# Reshaping an antibody Fv against a HigA antidote protein

Our starting design was an antibody Fv set against a largely helical face of a HigA-family addiction module antidote protein from Thermodesulfobacteriota. Nothing was tested at the bench: all structures and binding effects were model predictions.

Target: MSKLKPITPGEILLEEFLKPMGLSQYRLAKEVGVPAQRISEIVAGKRSITADTDLRLCKFFGLSNGYWLRAQAAHDTEVAERKMGRVLTKIKPWTTVMAQQSAENDALDQRAS

Starting design: VH: EVQLQQSGPELVKPGASVKMSCKASGYTFTSRVIHWVKQKPGQGLEWIGYIYVGSFLFKYNEKFKGKATLTSDKSSSTAYMELSSLTSEDSAVYYCARYREEIYWGQGTLVTVSA VL: DIVMTQSPATLSVTPGDRVSLSCRASQSVVRSLHWYRQKSHESPRLLIKYVNELASGIPSRFSGSGSGSDFTLSINSVEPEDVGVYYCQNNALLIWTFGSGTKLEIK

Backbone model:
Amino acid sequence: MSKLKPITPGEILLEEFLKPMGLSQYRLAKEVGVPAQRISEIVAGKRSITADTDLRLCKFFGLSNGYWLRAQAAHDTEVAERKMGRVLTKIKPWTTVMAQQSAENDALDQRAS
Amino acid sequence: EVQLQQSGPELVKPGASVKMSCKASGYTFTSRVIHWVKQKPGQGLEWIGYIYVGSFLFKYNEKFKGKATLTSDKSSSTAYMELSSLTSEDSAVYYCARYREEIYWGQGTLVTVSA
Amino acid sequence: DIVMTQSPATLSVTPGDRVSLSCRASQSVVRSLHWYRQKSHESPRLLIKYVNELASGIPSRFSGSGSGSDFTLSINSVEPEDVGVYYCQNNALLIWTFGSGTKLEIK
């Protein structure tokens, strides 16, 4: 089973907003007051969303603030997860750490009694 | 290629809750939006909302805020919708659908609310 | 909010007739206008996407036209299998809005 690439904020912007609305990247840049290159680089996946860009896009599209930052966080987290499997496996949850510490304390208490 | 398989029909009592599922196959669920649509018998289509799995992006039709809760599980490629405080007005077929390049509809889940 | 108004509500025709179904949006939707047919007890099926693009596997007797806020679905020669309810839909901003539907019947 092949996995699709995690969706970028730029892909969401282009495919789910701009194309259905018939709105060009140039016109979007003009409406939100940014250089056209900023929009094109976001769409291409070459530029991260900043809070400044998120607020401009959210105002224009009538979205809740942080919409595009949340999309970016989801993308970046999934990309990192796909790369960090072995690293993450070595990190123990705190509950596991606490359970091991309790077992060690119990062993020491038995020895002392 | 892409299919959306929905859970079976539900017969429930007023005041209860029901949770239905929509399982995607064919490619990674987490990179795509799932919409939910209500259709009462003999009536038109009413949009409930959407969820993007894994991005915490969602939107509800205001009419369904408090009635419907959209969730998902990317490991099983499944979207869920829970309807709460059921009344006879909630009796309907509920569809999940994905629209990107092509549209794919699930087969629908019939919910019947009966005393 | 965008309101999609369809007319007529019901259309009774004879096989072979040429028919036109109307959809009007309360504001311009540019190209985010799509058409579906729903047969009894089935899921909706996409017929036309982006105003005038025929969906996969849809016969060429179906066509779409229009611009701005006024759109038309045309069936060049109706066949008995075309019975069903036809919906227009706008999906701009990931918000789905459906028209009330036009029921196509065979006399």

With each chain numbered sequentially, heavy-chain Tyr50, Tyr52 and Leu57 in CDR-H2 met the target's Ile12, Tyr67, Arg70 and Ala71. The light chain covered target Glu16, Phe17, Pro20 and Met21. Each mutant was compared with its parent, the best design up to that point.

## Heavy-chain G54R / light-chain L33F

With G54R/L33F, the modelled complex held about as well as before. Heavy-chain Gly54 had grazed target Ala74; arginine formed a salt bridge with Glu78 but approached Arg82, so attraction and repulsion may have cancelled. Neither residue at light-chain position 33 made steady contact. The parent stayed.

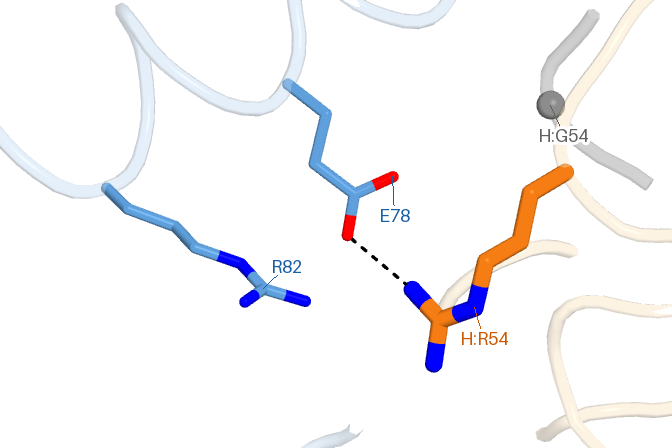
Heavy-chain G54R near target Glu78 and Arg82, with the old side chain gray, the new orange and target residues blue. These views use one predicted model apiece and draw its polar contacts as dashes; the text follows the consensus of the predictions, so the two can differ.

## Light-chain S32A

The CDR-L1 mutation S32A left predicted binding essentially as it was. Serine had packed on target Pro20 and hydrogen-bonded to its backbone, whereas alanine only brushed it. Those bonds appeared dispensable, and the parent stayed.

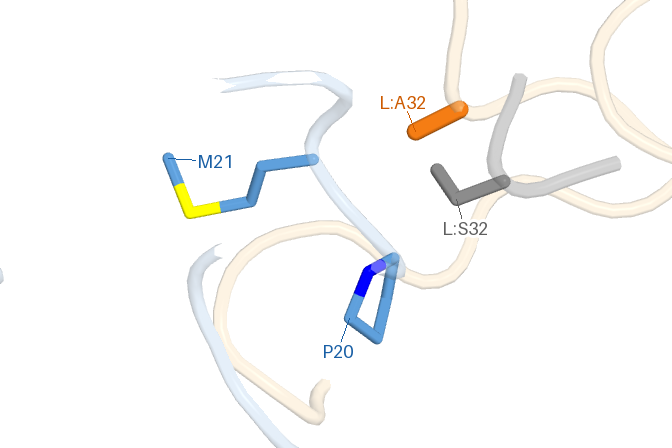
Light-chain S32A beside target Pro20 and Met21.

## Heavy-chain S55Y

Were the binder to take on S55Y, the model indicated, binding would improve. This CDR-H2 serine had scarcely reached the target. Tyrosine packed against target Ile7, Ile12, Ala71 and Ala74 and hydrogen-bonded to the Ile7 backbone, apparently suiting a nonpolar pocket with a polar edge. Heavy-chain Arg32 also gained a salt bridge to target Glu78. This became the parent.

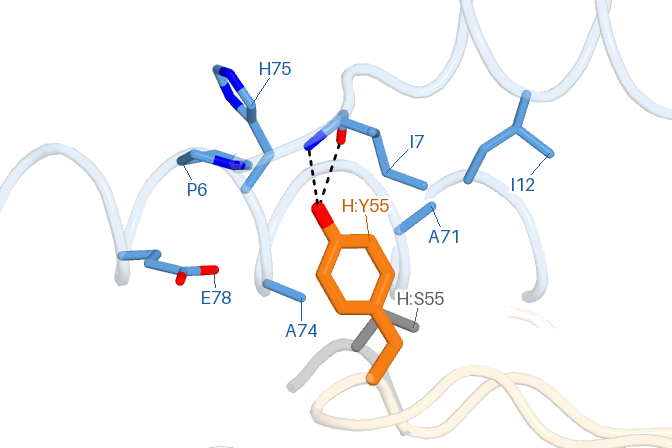
Heavy-chain S55Y among target Ile7, Ile12, Ala71 and Ala74.

## Heavy-chain Y50F/Y52F/Y99D

Once Y50F/Y52F/Y99D was introduced, predicted binding was far looser, with no reliable pose. Phe50 lacked the hydroxyl for hydrogen bonding to target Tyr67, and Asp99 put an acid where tyrosine had skimmed target Glu16. Either could have hurt, and we kept the parent.

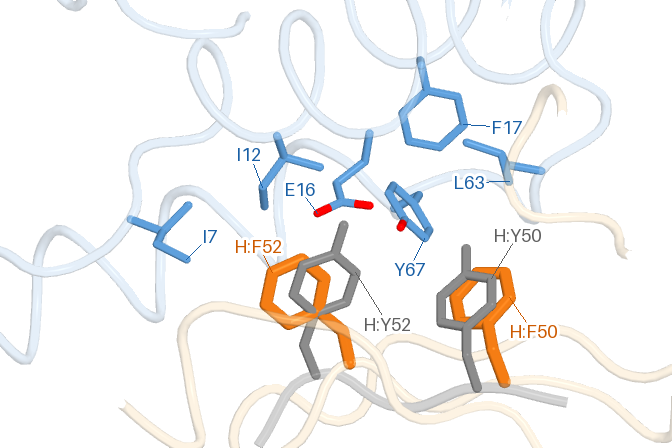
Heavy-chain Y52F and Y50F near target Ile12 and Tyr67.

## Heavy-chain Y50M/L57K/F58Y

Owing to Y50M/L57K/F58Y, the predicted complex weakened sharply and could not be placed with confidence. Methionine could not reproduce Tyr50's hydrogen bond, and lysine put a positive charge where Leu57 had packed against target Arg70. Both were plausible costs, while Phe58 had been peripheral. The parent stood.

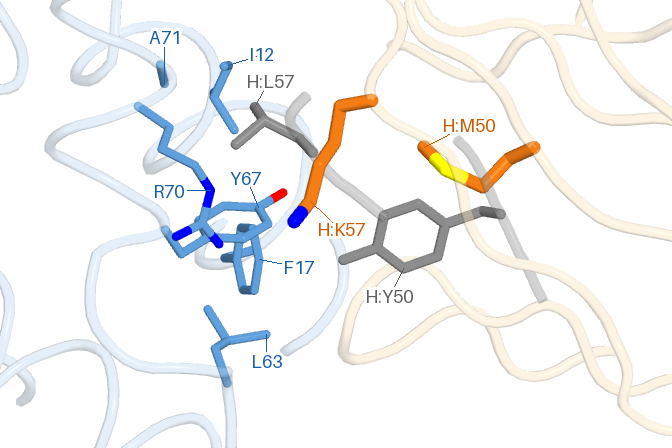
Heavy-chain L57K and Y50M near target Tyr67, Arg70 and Ala71.

## Heavy-chain T28R/V53I/L57F

T28R/V53I/L57F, spanning CDR-H1 and CDR-H2, greatly weakened predicted binding, leaving no dependable pose. Thr28 had grazed the target's N-terminus, Val53 had rested on its Leu4, and Leu57 on its Tyr67, Arg70 and Ala71. Every replacement was bulkier, so crowding was possible. The parent remained.

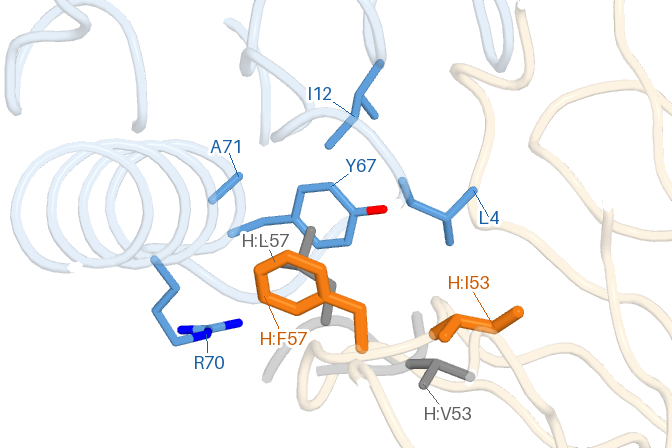
Heavy-chain L57F and V53I near target Leu4, Tyr67 and Ala71.

## Heavy-chain R32Y/V53L / light-chain Y50M

Were the binder to carry R32Y/V53L/Y50M, the expected result would be a loss of binding. Heavy-chain Arg32 had bonded to target Glu78 and the backbone of Leu4 and Lys5; tyrosine kept only packing on Leu4. In the shifted pose, heavy-chain Leu53 lost target Leu4, and light-chain Met50 stayed marginal. The missing polar bonds probably contributed, and the parent stayed.

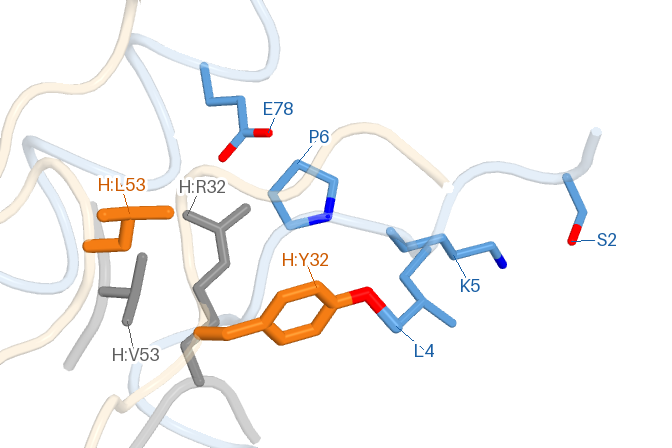
Heavy-chain R32Y and V53L near target Leu4, Lys5 and Glu78.

## Heavy-chain V53P/F58R / light-chain V30F

Once given V53P/F58R/V30F, the binder was predicted to bind much more loosely, in no clear orientation. Of the original residues, only heavy-chain Val53 had packed steadily, on target Leu4. Proline there might have distorted CDR-H2, though no mutation was isolated. We kept the parent.

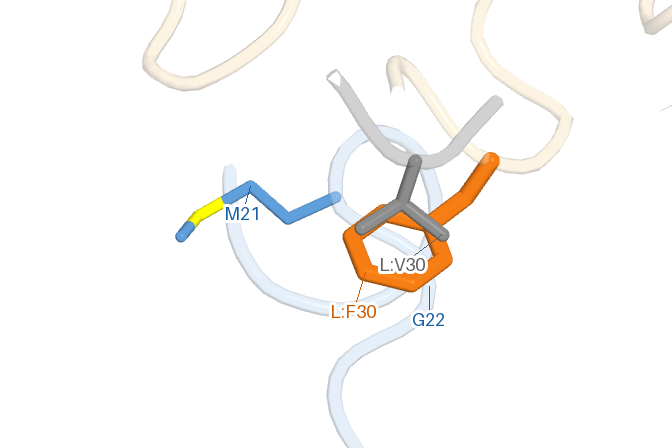
Light-chain V30F near target Met21 and Gly22.

## Heavy-chain R32V/Y55R

Owing to R32V/Y55R, the computed complex weakened greatly and lacked a trustworthy pose. Valine could not supply Arg32's salt bridge or side-chain hydrogen bonds, and arginine seemed poorly suited to Tyr55's nonpolar pocket. The parent stood.

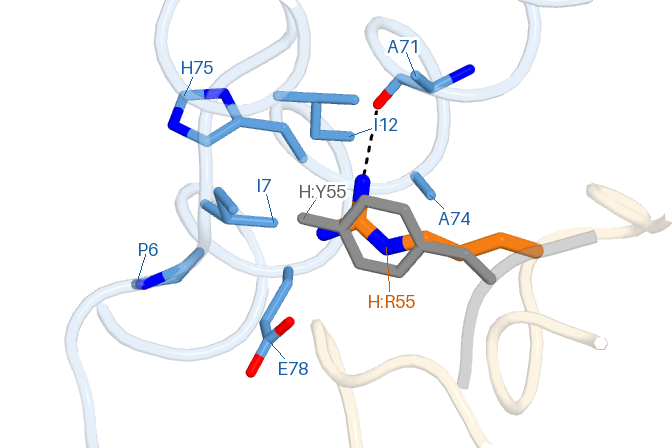
Heavy-chain Y55R near target Ile7, Ile12, Ala71 and Ala74.

## Heavy-chain S31P/R32K/Y52D

The CDR-H1 and CDR-H2 mutations S31P/R32K/Y52D sharply reduced predicted binding, and the pose became uncertain. Proline removed Ser31's hydroxyl, a partner for target Glu16, and lysine offered fewer hydrogen-bond donors than Arg32. Aspartate replaced a ring lying on target Ile7 and Ile12, probably an unwelcome place for charge. The parent remained.

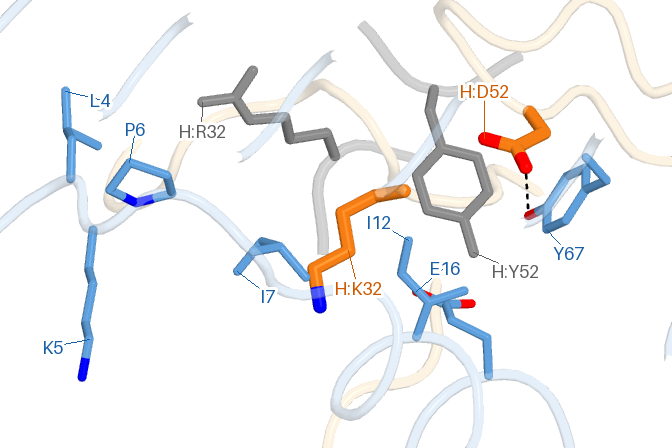
Heavy-chain R32K and Y52D near target Leu4, Ile7 and Ile12.

## Heavy-chain Y52F / light-chain V30T

Were the binder to adopt Y52F/V30T, predicted binding would improve. Heavy-chain Phe52 retained the packing on target Ile7 and Ile12 and added Glu16, suggesting the hydroxyl was unnecessary. Light-chain Thr30 brushed target Met21, where valine had made no steady contact, and neighbouring light-chain Arg31 gained a bond to the target's Lys19 backbone. Both mutations entered the new parent, their shares unresolved.

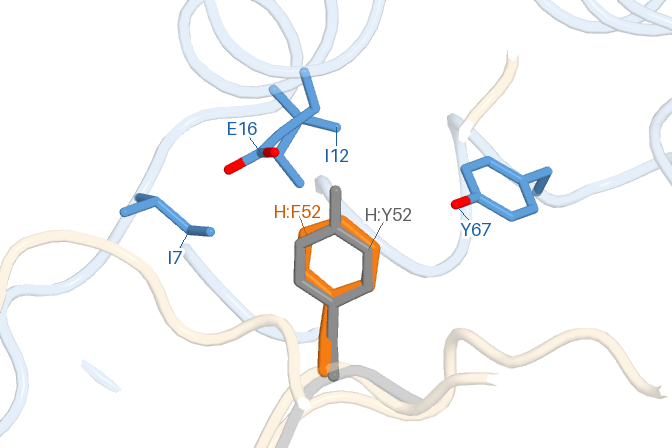
Heavy-chain Y52F beside target Ile7, Ile12 and Glu16.

## Heavy-chain V33M/G54R / light-chain S32Y

Once V33M/G54R/S32Y was in place, modelled binding was far looser. The pose shifted: heavy-chain Met33 lost valine's packing on target Glu16, and heavy-chain Arg32 lost its bonds to target Leu4 and Glu78. Heavy-chain Arg54 paired with target Glu81, and light-chain Tyr32 traded serine's hydrogen bond for packing on target Lys19 and Pro20, apparently without compensating. The parent stayed.

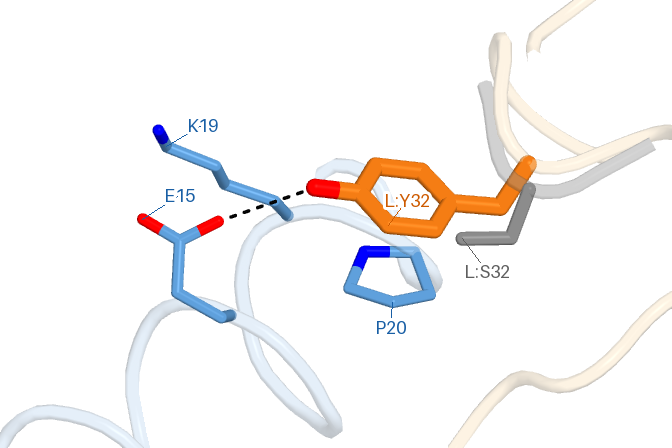
Light-chain S32Y near target Lys19 and Pro20, with the old binder laid onto the new pose.

## Light-chain R31Y/L94Y

With R31Y/L94Y, the predicted complex weakened substantially. Tyr31 exchanged arginine's bond to the target's Lys19 backbone for packing on Gly22. In CDR-L3, Tyr94 kept leucine's contacts with target Glu16 and Phe17 and added a hydrogen bond to Glu16. These contacts did not explain so large a drop. We kept the parent.

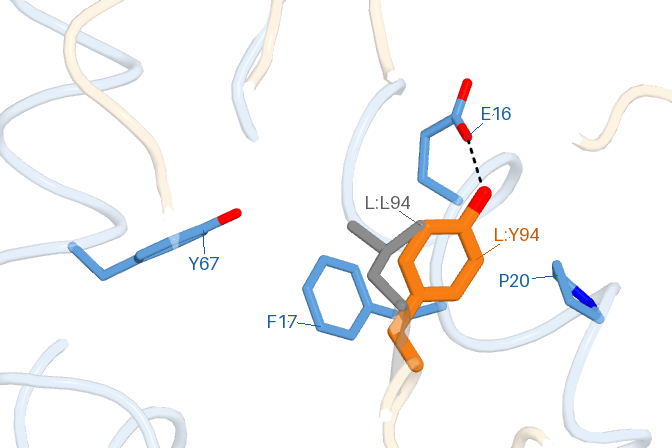
Light-chain L94Y beside target Glu16 and Phe17.

## Heavy-chain V53P/Y55V/L57I

The CDR-H2 mutations V53P/Y55V/L57I greatly weakened computed binding and moved the pose. Ile57 preserved leucine's contacts, but Pro53 lost target Leu4. Val55 reached only target Ala74, presumably being too short for the pocket tyrosine had filled. The parent stood.

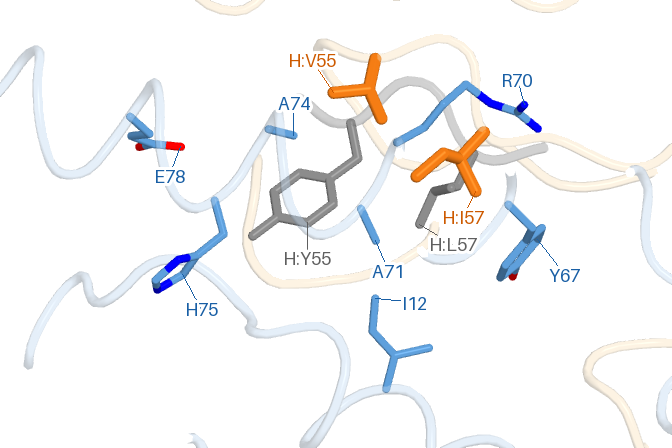
Heavy-chain Y55V and L57I near target Tyr67, Ala71 and Ala74.

## Heavy-chain V33L/Y99D / light-chain L93F

Were the binder to take on V33L/Y99D/L93F, a large loss of binding would be expected. As the pose shifted, heavy-chain Leu33 lost target Glu16, and heavy-chain Asp99 sat near that same acid, probably repelling it. Light-chain Phe93 gained a backbone bond to target Glu16 but lost leucine's packing on Phe61. The parent remained.

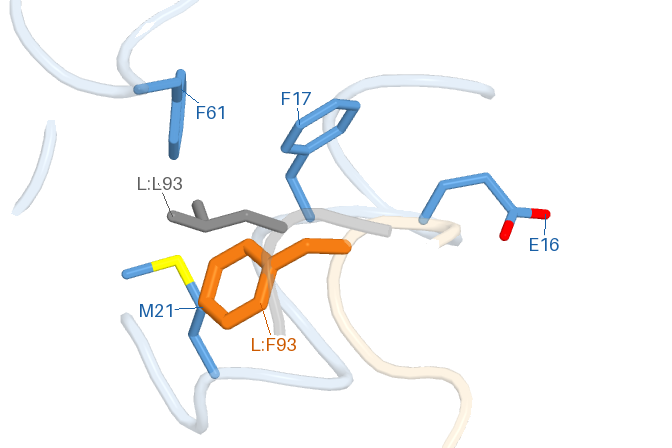
Light-chain L93F near target Glu16, Met21 and Phe61.

## Heavy-chain G54R / light-chain S32Y/L93G

Once G54R/S32Y/L93G was introduced, the binder was predicted to bind more tightly. In a shifted pose, heavy-chain Arg54 bonded to the target's Leu4 backbone, packed on Pro6 and paired with Glu78, though still near Arg82. Heavy-chain Arg32 let go of target Leu4, while heavy-chain Arg100 gained a salt bridge to target Glu16.

Light-chain Tyr32 packed on target Pro20, and light-chain Gly93 traded leucine's packing for a backbone bond to target Glu16. G54R and S32Y had fared badly alongside V33M, so context seemed decisive; perhaps glycine made room for the binder to resettle. All three entered the new parent.

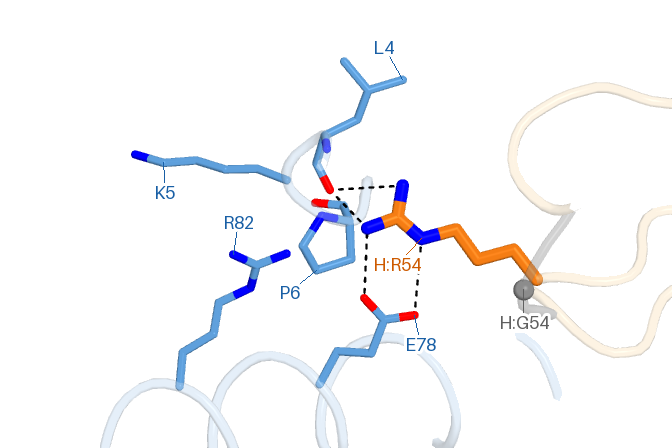
Heavy-chain G54R among target Leu4, Pro6, Glu78 and Arg82.

## Heavy-chain Y55L

Owing to Y55L, the predicted complex weakened. Leucine touched only target Ala74, giving up tyrosine's packing on Pro6, Ile7, Ile12 and Ala71 and its bond to the Ile7 backbone. Neighbouring heavy-chain Arg54 also lost target Leu4 and Pro6. Hydrophobicity alone appeared insufficient, and we kept the parent.

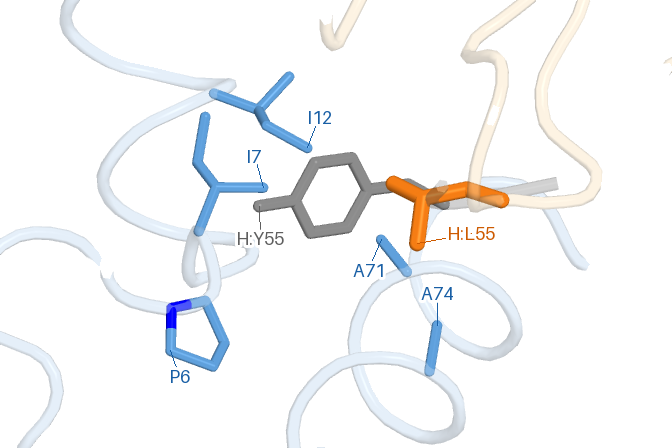
Heavy-chain Y55L near target Pro6, Ile7, Ile12 and Ala74.

## What this target wanted

The best design combined heavy-chain Y52F/G54R/S55Y with light-chain V30T/S32Y/L93G. Its predicted binding far exceeded that of the starting design, and its interface was modelled with confidence.

Final design: VH: EVQLQQSGPELVKPGASVKMSCKASGYTFTSRVIHWVKQKPGQGLEWIGYIFVRYFLFKYNEKFKGKATLTSDKSSSTAYMELSSLTSEDSAVYYCARYREEIYWGQGTLVTVSA VL: DIVMTQSPATLSVTPGDRVSLSCRASQSVTRYLHWYRQKSHESPRLLIKYVNELASGIPSRFSGSGSGSDFTLSINSVEPEDVGVYYCQNNAGLIWTFGSGTKLEIK

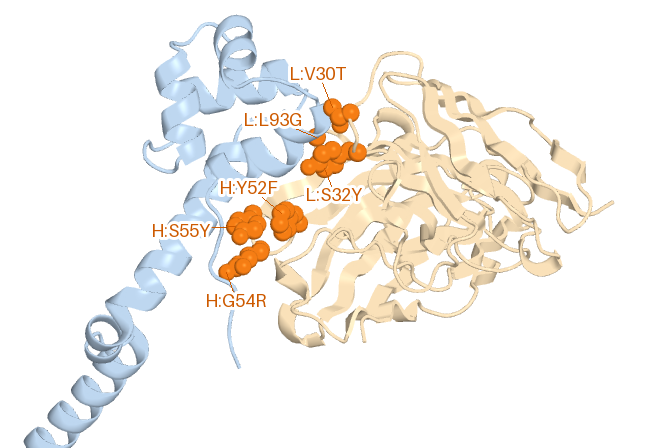
The final complex, with the target pale blue, the binder pale orange and side chains differing from the start as orange spheres.

The predictions most clearly favored tyrosine at heavy-chain position 55, its ring in the target's Ile7, Ile12 and Ala71 pocket and its hydroxyl available to the backbone. Around it, they favored heavy-chain Tyr50 bonding to target Tyr67, an aromatic ring at 52, and nonpolar Phe56 and Leu57 along the helix bearing target Arg70. Heavy-chain arginines at 54 and 100 matched target Glu78 and Glu16, although Arg54 appeared useful only in the right company.

On the light chain, the favored arrangement put Thr30, Tyr32 and Ala92 against target Pro20, with Gly93's backbone and Leu94 meeting target Glu16.

The predictions argued against shortening heavy-chain Tyr55. More tentatively, since these mutations came in groups, they disfavored replacing heavy-chain Tyr50, enlarging Val33, putting proline at 53, placing an acid at 99 near target Glu16, or adding charge at the packing positions 52, 55 and 57.